Scientist: The target is the G10 protein from Chlamydomonadales: MSLRRKLKGKKPPEGWELIEEVIEDFEQQLKEAVNEEHEGKRKTELTWKIHRLHWEKNRFIYDLMYQRKVMSRELFEWLVREKVADGSLIAKWRKPGYEILCSMLAIQKGNHNFGTTSHCRVPLRARAKQQRITPDVQTGCISCASGDGK

The starting design is a 92-residue minibinder: NREKLRKIFIILLMMLPYSKERAKSTFKRIVKNISSKEGLELFIEVIEEFIEELKEELDDADDDDDDDDVEYIREQIEFANEMIEKIRKKLQ

This is the structural model for those sequences.
Amino acid sequence: MSLRRKLKGKKPPEGWELIEEVIEDFEQQLKEAVNEEHEGKRKTELTWKIHRLHWEKNRFIYDLMYQRKVMSRELFEWLVREKVADGSLIAKWRKPGYEILCSMLAIQKGNHNFGTTSHCRVPLRARAKQQRITPDVQTGCISCASGDGK
Amino acid sequence: NREKLRKIFIILLMMLPYSKERAKSTFKRIVKNISSKEGLELFIEVIEEFIEELKEELDDADDDDDDDDVEYIREQIEFANEMIEKIRKKLQ
């Protein structure tokens, strides 16, 4: 179901019209990636693309709300309520140590055999000199620890 | 309203990494809805103020040798100049 159909008949807060087209582009790209993944080819690349698109969509919203402070509280809360924005991920970005967290999956103990966090949570500077830098299997993230990005 | 136009332009600049085409499309729609010459001239003033701010950020990024930031800021300045020219053409 497209975002436009999902939101049909709802009255968005002021400001939605400015970001609507960009958000719809993200949603369309996500829809296409999910459809291609279900067809079974390039599964790893498409799974990583889905995580990247989800992160980028939500990062755009986070930056408008918390970095540039140009989004109203009403619009932000509406986006979370309508499940356009991932409220859990955005909330984590506001916490020290998680400012660029790639996915909630990276910190969910139930997703790992030993109840540990994903390797991408280990800062690059703290990894062993000879350790290979490999992407996370689920998300494709190389590093999202504090200090590994801007 | 100057503050509102400033916020709108910040939103447009934030779109650039994701879709320059959507930023341009949104800008055209906003400009079309500004009915007065004075409003259009105010938007030019707002964008010109942003260009000066971006030039300062460009100098800072250049001093830090952050090549990715330099390229991004140059793209923002280029976009801002293009938008001013679109408004000036509408004023003709």

How does it sit on the target?

Colleague: Every structure and binding outcome here is a computed prediction, with no measurement behind it. The binder's first helix lays I10, I11, M14, M15 and Y18 across a largely hydrophobic target surface that includes L18, V22, F26, F60, L64 and V70. Its second helix covers target L18 with T26 and I30, and turns R22, S25 and R29 toward an acidic patch around target E21 and D25.

Scientist: Binder I10, in the first helix, rests against target R68 and V70. What does I10L do?

Colleague: Predicted affinity falls sharply, and the mutant cannot be placed reliably on the target. Leucine has the same volume as isoleucine but branches farther from the backbone, so shape may matter here as well as hydrophobicity. The starting design remains the running best.

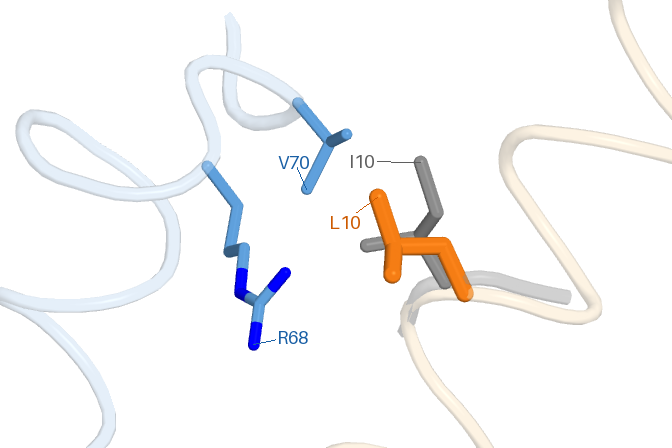
Binder I10L beside target R68 and V70, with the old side chain in gray, the new one in orange and target residues in blue. Each close-up shows one of several predicted models, with close polar atoms joined by dashes; the text counts only contacts that most of the models share.

Scientist: What about K4R with R22Q? Binder K4 forms a salt bridge with target E14, while R22 lies against target E21 and V22 and pairs with D25.

Colleague: Predicted affinity is lower, so neither substitution is kept. R4 preserves its salt bridge. Q22 still touches target E21 and V22 but loses D25, and binder S25 loses its hydrogen bond to target E21. Glutamine may fit poorly there, though this mutant cannot separate the two effects.

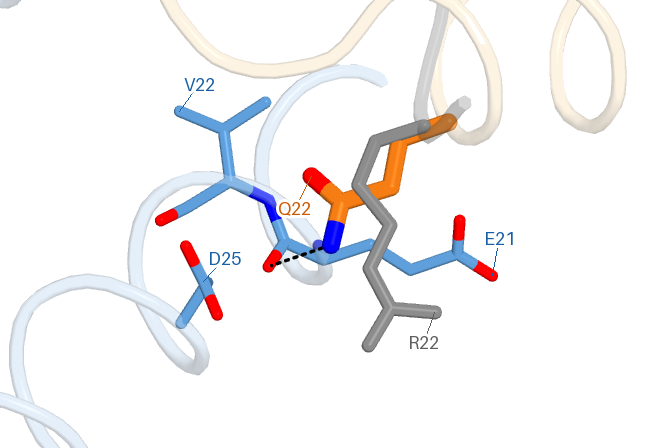
Binder R22Q with target E21, V22 and D25.

Scientist: Suppose I10A shortens the side chain facing target R68 and V70, while D69P changes a residue in the binder's fourth helix that has no stable target contact.

Colleague: That pair is predicted to be severely damaging and is dropped. No dependable bound arrangement emerges. Alanine could remove needed packing, and proline could disrupt its helix, so either or both may be responsible.

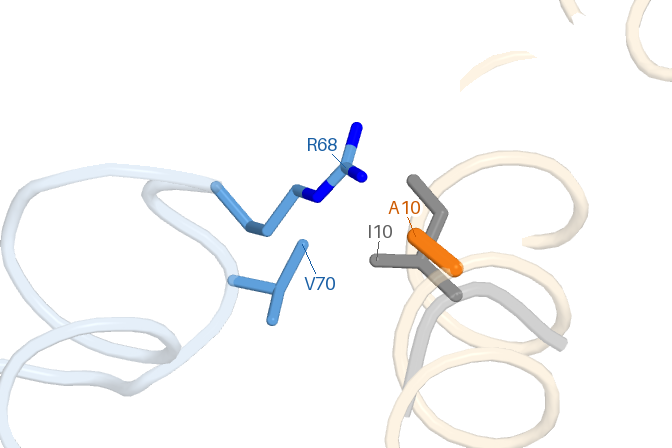
Binder I10A with target R68 and V70.

Scientist: And R22A alone, replacing the second-helix arginine that touches target E21, V22 and D25?

Colleague: Predicted affinity rises greatly, and this becomes the running best. A22 stays against target E21 and V22 without the D25 salt bridge, and binder M14 gains contact with target F60. A small side chain probably lets the helices settle more snugly, which could be worth more than an exposed charge pair.

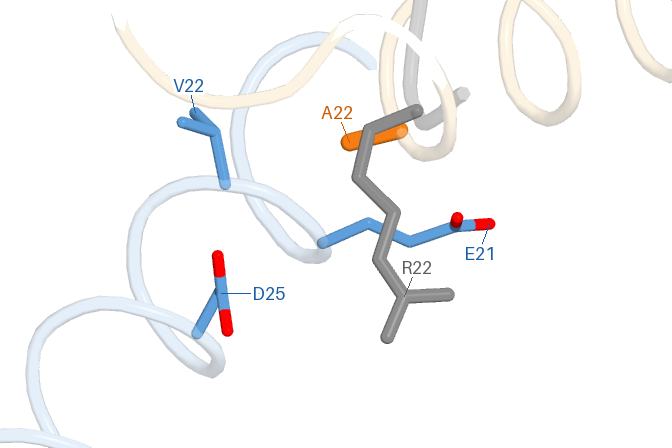
Binder R22A with target E21, V22 and D25.

Scientist: With A22 in place, how do K7Y and T26R fare? Binder K7 leans on target V70, and T26 on target L18.

Colleague: The mutant is far inferior by the score and is discarded. Its placement is too uncertain to read contacts from. Arginine may be too long and charged to cover target L18, or the rigid tyrosine ring may fit badly beside V70.

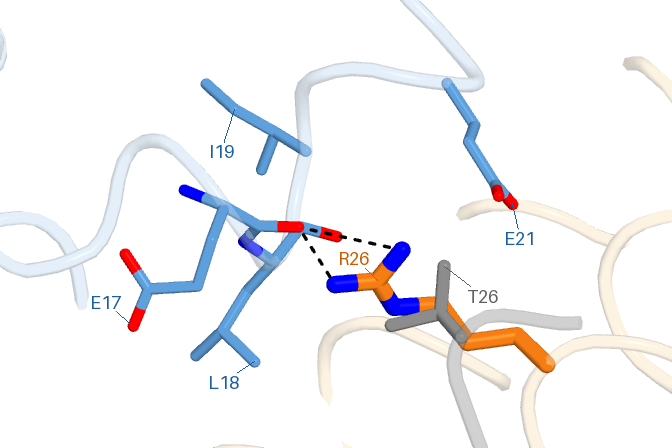
Binder T26R with target E17, L18, I19 and E21.

Scientist: Consider M15Q with E21R. Binder M15 touches target I19, V22 and F60, while the binder's own E21, in the second helix, has no lasting target contact.

Colleague: Predicted affinity is higher, and both substitutions join A22 in the running best. Q15 keeps contact with target V22 and F60 and hydrogen-bonds to the backbone of target L18. Binder R21 forms salt bridges with target E21 and D25, and binder S19 gains a hydrogen bond to that same D25. Replacing a negative charge with a positive one near an acidic patch plausibly helps, but this pair alone cannot assign the credit.

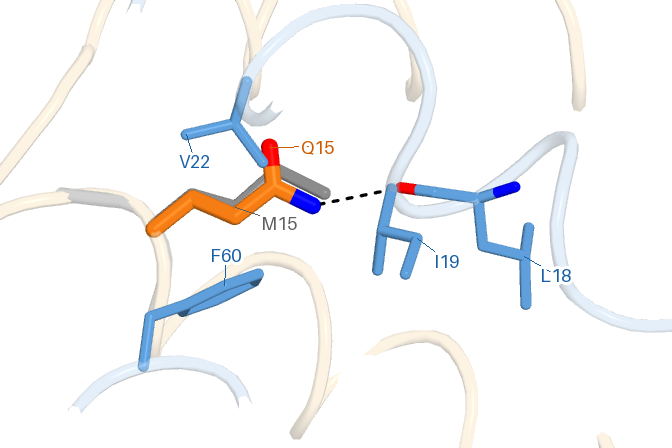
Binder M15Q with target L18, I19, V22 and F60.

Scientist: Binder A22 sits against target E21 and V22. What happens with A22S?

Colleague: It is predicted to be tolerated, without a gain, so alanine stays. Serine keeps the same neighbours, probably because it is also small. The bonds from binder S19 to target D25 and from binder R21 to target E21 disappear, suggesting that neither is essential.

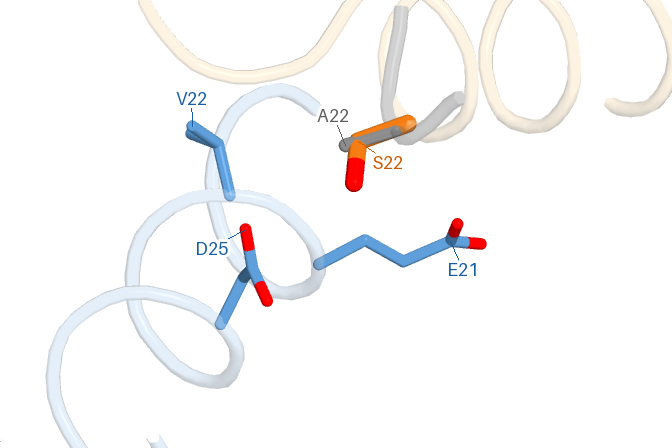
Binder A22S with target E21 and V22.

Scientist: Binder S19, in the loop between the first two helices, hydrogen-bonds to target D25. How does S19N compare?

Colleague: Predicted affinity is about the same, and serine is retained. Asparagine also bonds to target D25, while binder R21 loses its salt bridge to that residue. One small hydrogen-bond donor seems able to stand in for another.

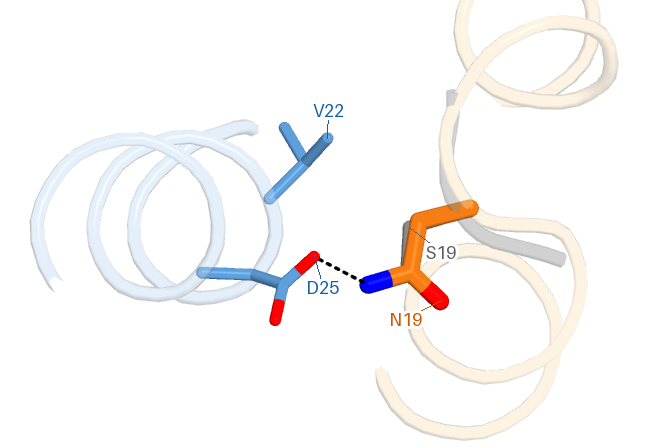
Binder S19N with target V22 and D25.

Scientist: What of Q15F? That binder glutamine bonds to the backbone of target L18 and touches V22 and F60.

Colleague: Predicted affinity falls steeply, so Q15 stays. Phenylalanine still meets target V22 and F60, but its side chain cannot make the hydrogen bond. The earlier methionine lacks that bond too, so I suspect the broad, rigid ring suits this space less than a flexible chain does.

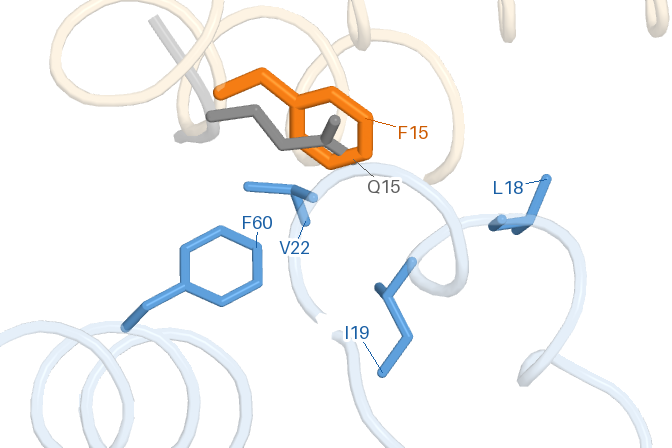
Binder Q15F with target L18, I19, V22 and F60.

Scientist: In the second helix, binder R29 bonds to the backbone of target E17 and forms a salt bridge with target E21. What does R29K change?

Colleague: The mutant is level with the running best by the score and is not adopted. Lysine keeps the salt bridge and loses the backbone bond, so a positive charge may be enough here.

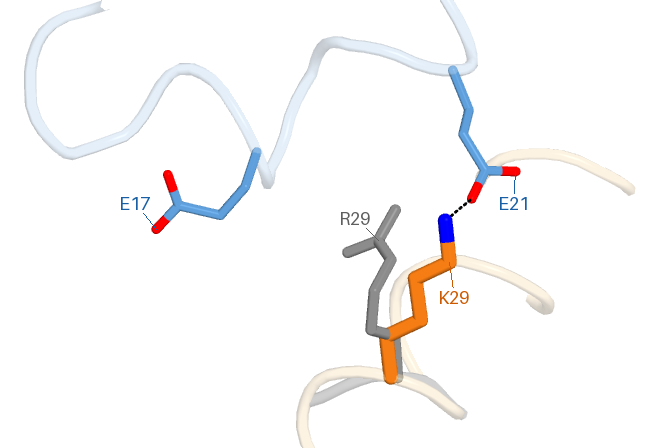
Binder R29K with target E17 and E21.

Scientist: And Q15M, restoring methionine where glutamine meets the target's L18 backbone, V22 and F60?

Colleague: Predicted affinity hardly moves, and the running best keeps glutamine. Methionine touches target V22 and F60 without the backbone bond, and binder I11 loses contact with target L18. The bond therefore looks dispensable, which points to E21R as the likelier source of the earlier gain.

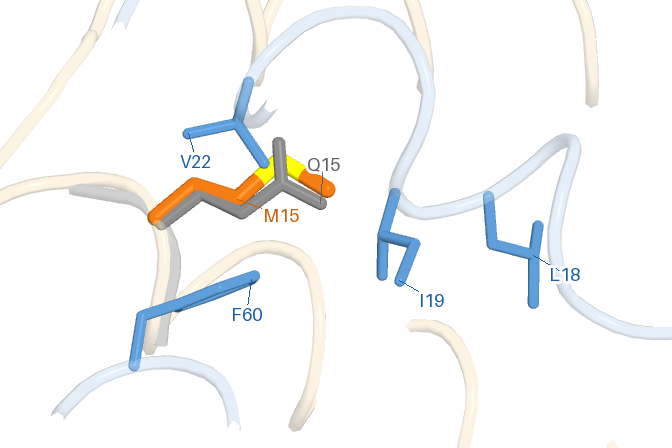
Binder Q15M with target L18, I19, V22 and F60.

Scientist: Take R21Q with F50K. Binder R21 pairs with target E21 and D25, and F50, in the third helix, only grazes target R68.

Colleague: Together they are predicted to be tolerated, but they are not carried forward. Q21 has no persistent target contact, and K50 puts a positive charge near target R68. Both look unfavorable, so the contacts do not explain the result. Perhaps removing the binder's original glutamate matters more than making salt bridges.

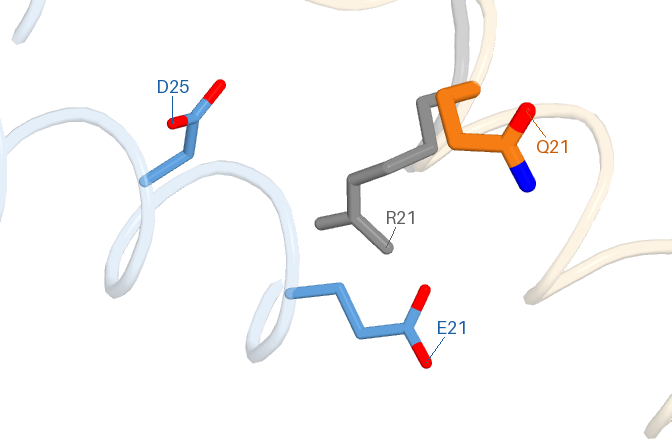
Binder R21Q with target E21 and D25.

Scientist: How about K4R with S25K? Binder K4 pairs with target E14, and S25 hydrogen-bonds to target E21.

Colleague: There is no clear change in predicted affinity, and the running best stands. R4 holds the same salt bridge, while K25 lies along target E21 and forms a salt bridge with it. Trading one polar interaction for another may bring little when water competes for both.

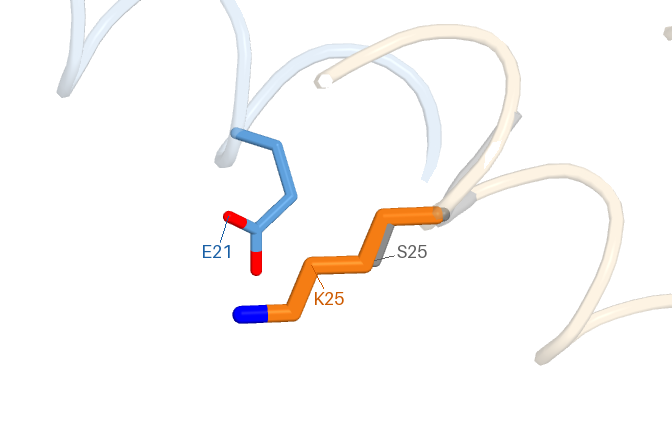
Binder S25K with target E21.

Scientist: Binder I11, in the first helix, nestles among target L18, L64 and V70. What comes of I11F?

Colleague: It is neither superior nor inferior by the score, so isoleucine remains. The ring keeps those neighbours and also reaches target I19 and M71. This hydrophobic site apparently has room for more bulk, though the added contact brings no predicted advantage.

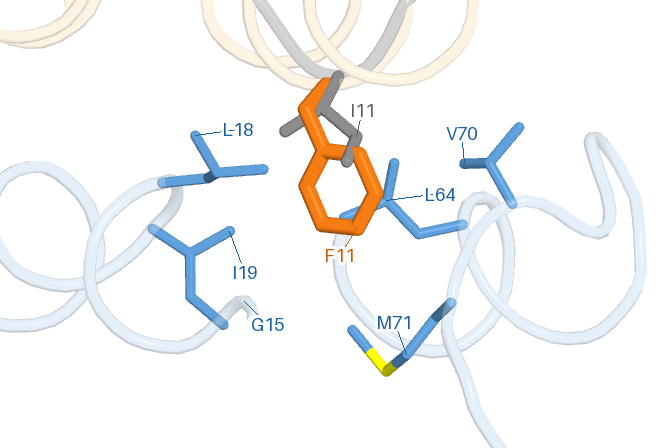
Binder I11F with target G15, L18, I19, L64, V70 and M71.

Scientist: What if M14A and R21K come together? Binder M14 spans target F60, D63, L64 and R68, and R21 bridges to target E21 and D25.

Colleague: Predicted affinity holds roughly steady, and neither is taken up. A14 retains only target F60 and R68, K21 finds no stable partner, and binder Y72 gains a hydrogen bond to target R68. That bond might offset the losses, or the lost contacts may contribute little.

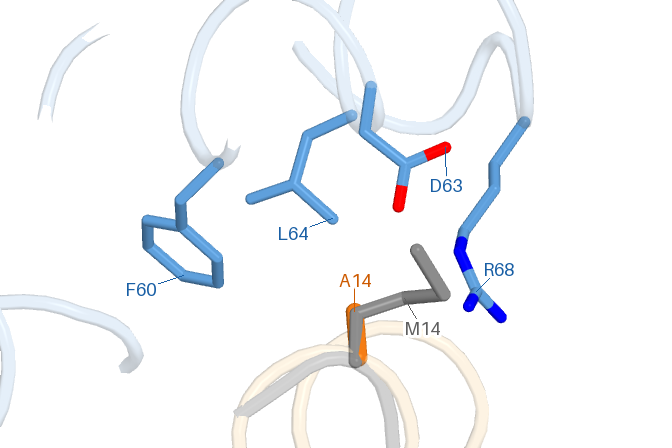
Binder M14A with target F60, D63, L64 and R68.

Scientist: And S19T, at the binder's loop serine that hydrogen-bonds to target D25?

Colleague: The substitution is predicted to be tolerated, with no benefit, so serine stays. Threonine rests against target V22 and D25 without the hydrogen bond, again suggesting that this bond is optional.

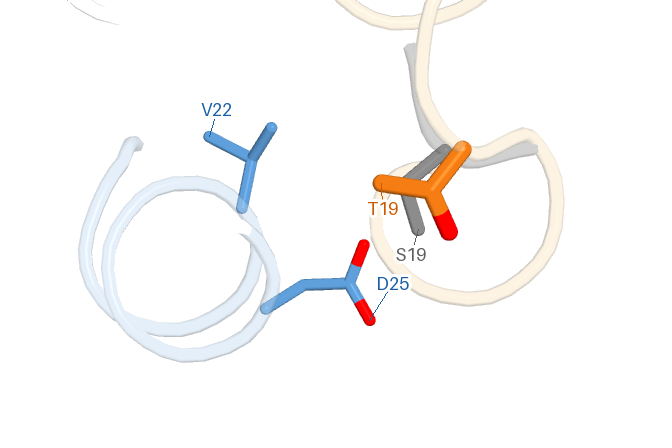
Binder S19T with target V22 and D25.

Scientist: Which design is best overall?

Colleague: The one carrying M15Q, E21R and R22A. Its predicted affinity is far higher than the starting design's, and its interface is modelled with confidence. Its sequence is: NREKLRKIFIILLMQLPYSKRAAKSTFKRIVKNISSKEGLELFIEVIEEFIEELKEELDDADDDDDDDDVEYIREQIEFANEMIEKIRKKLQ

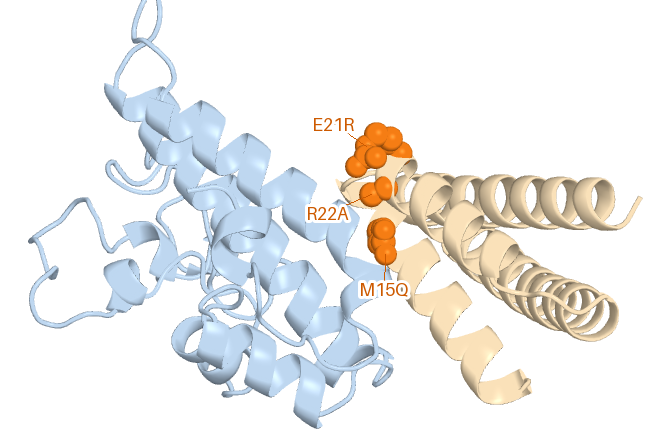
The whole final complex, with the target in pale blue, the binder in pale orange and the side chains from M15Q, E21R and R22A as orange spheres.

Scientist: So what does this target want from a binder?

Colleague: The predictions favor a first helix that covers the target's hydrophobic surface through binder positions 10, 11, 14, 15 and 18, although Y18 is never varied. They favor isoleucine at 10, accept isoleucine or phenylalanine at 11, and prefer flexible glutamine or methionine at 15. Alanine at 14 is tolerated, at least alongside R21K.

On the binder's second helix, the clearest predicted advantage is a small residue at 22, alanine or serine, against target E21 and V22. Near the acidic patch, a positive or neutral residue appears to suit binder position 21, and either arginine or lysine serves at 29. Loop position 19 accepts serine, asparagine or threonine, and several individual polar bonds in this region look expendable.

The predictions argue against leucine at binder position 10, phenylalanine at 15 and a long side chain at 22. They also disfavor I10A with D69P and K7Y with T26R, though the responsible substitution in each pair is unresolved.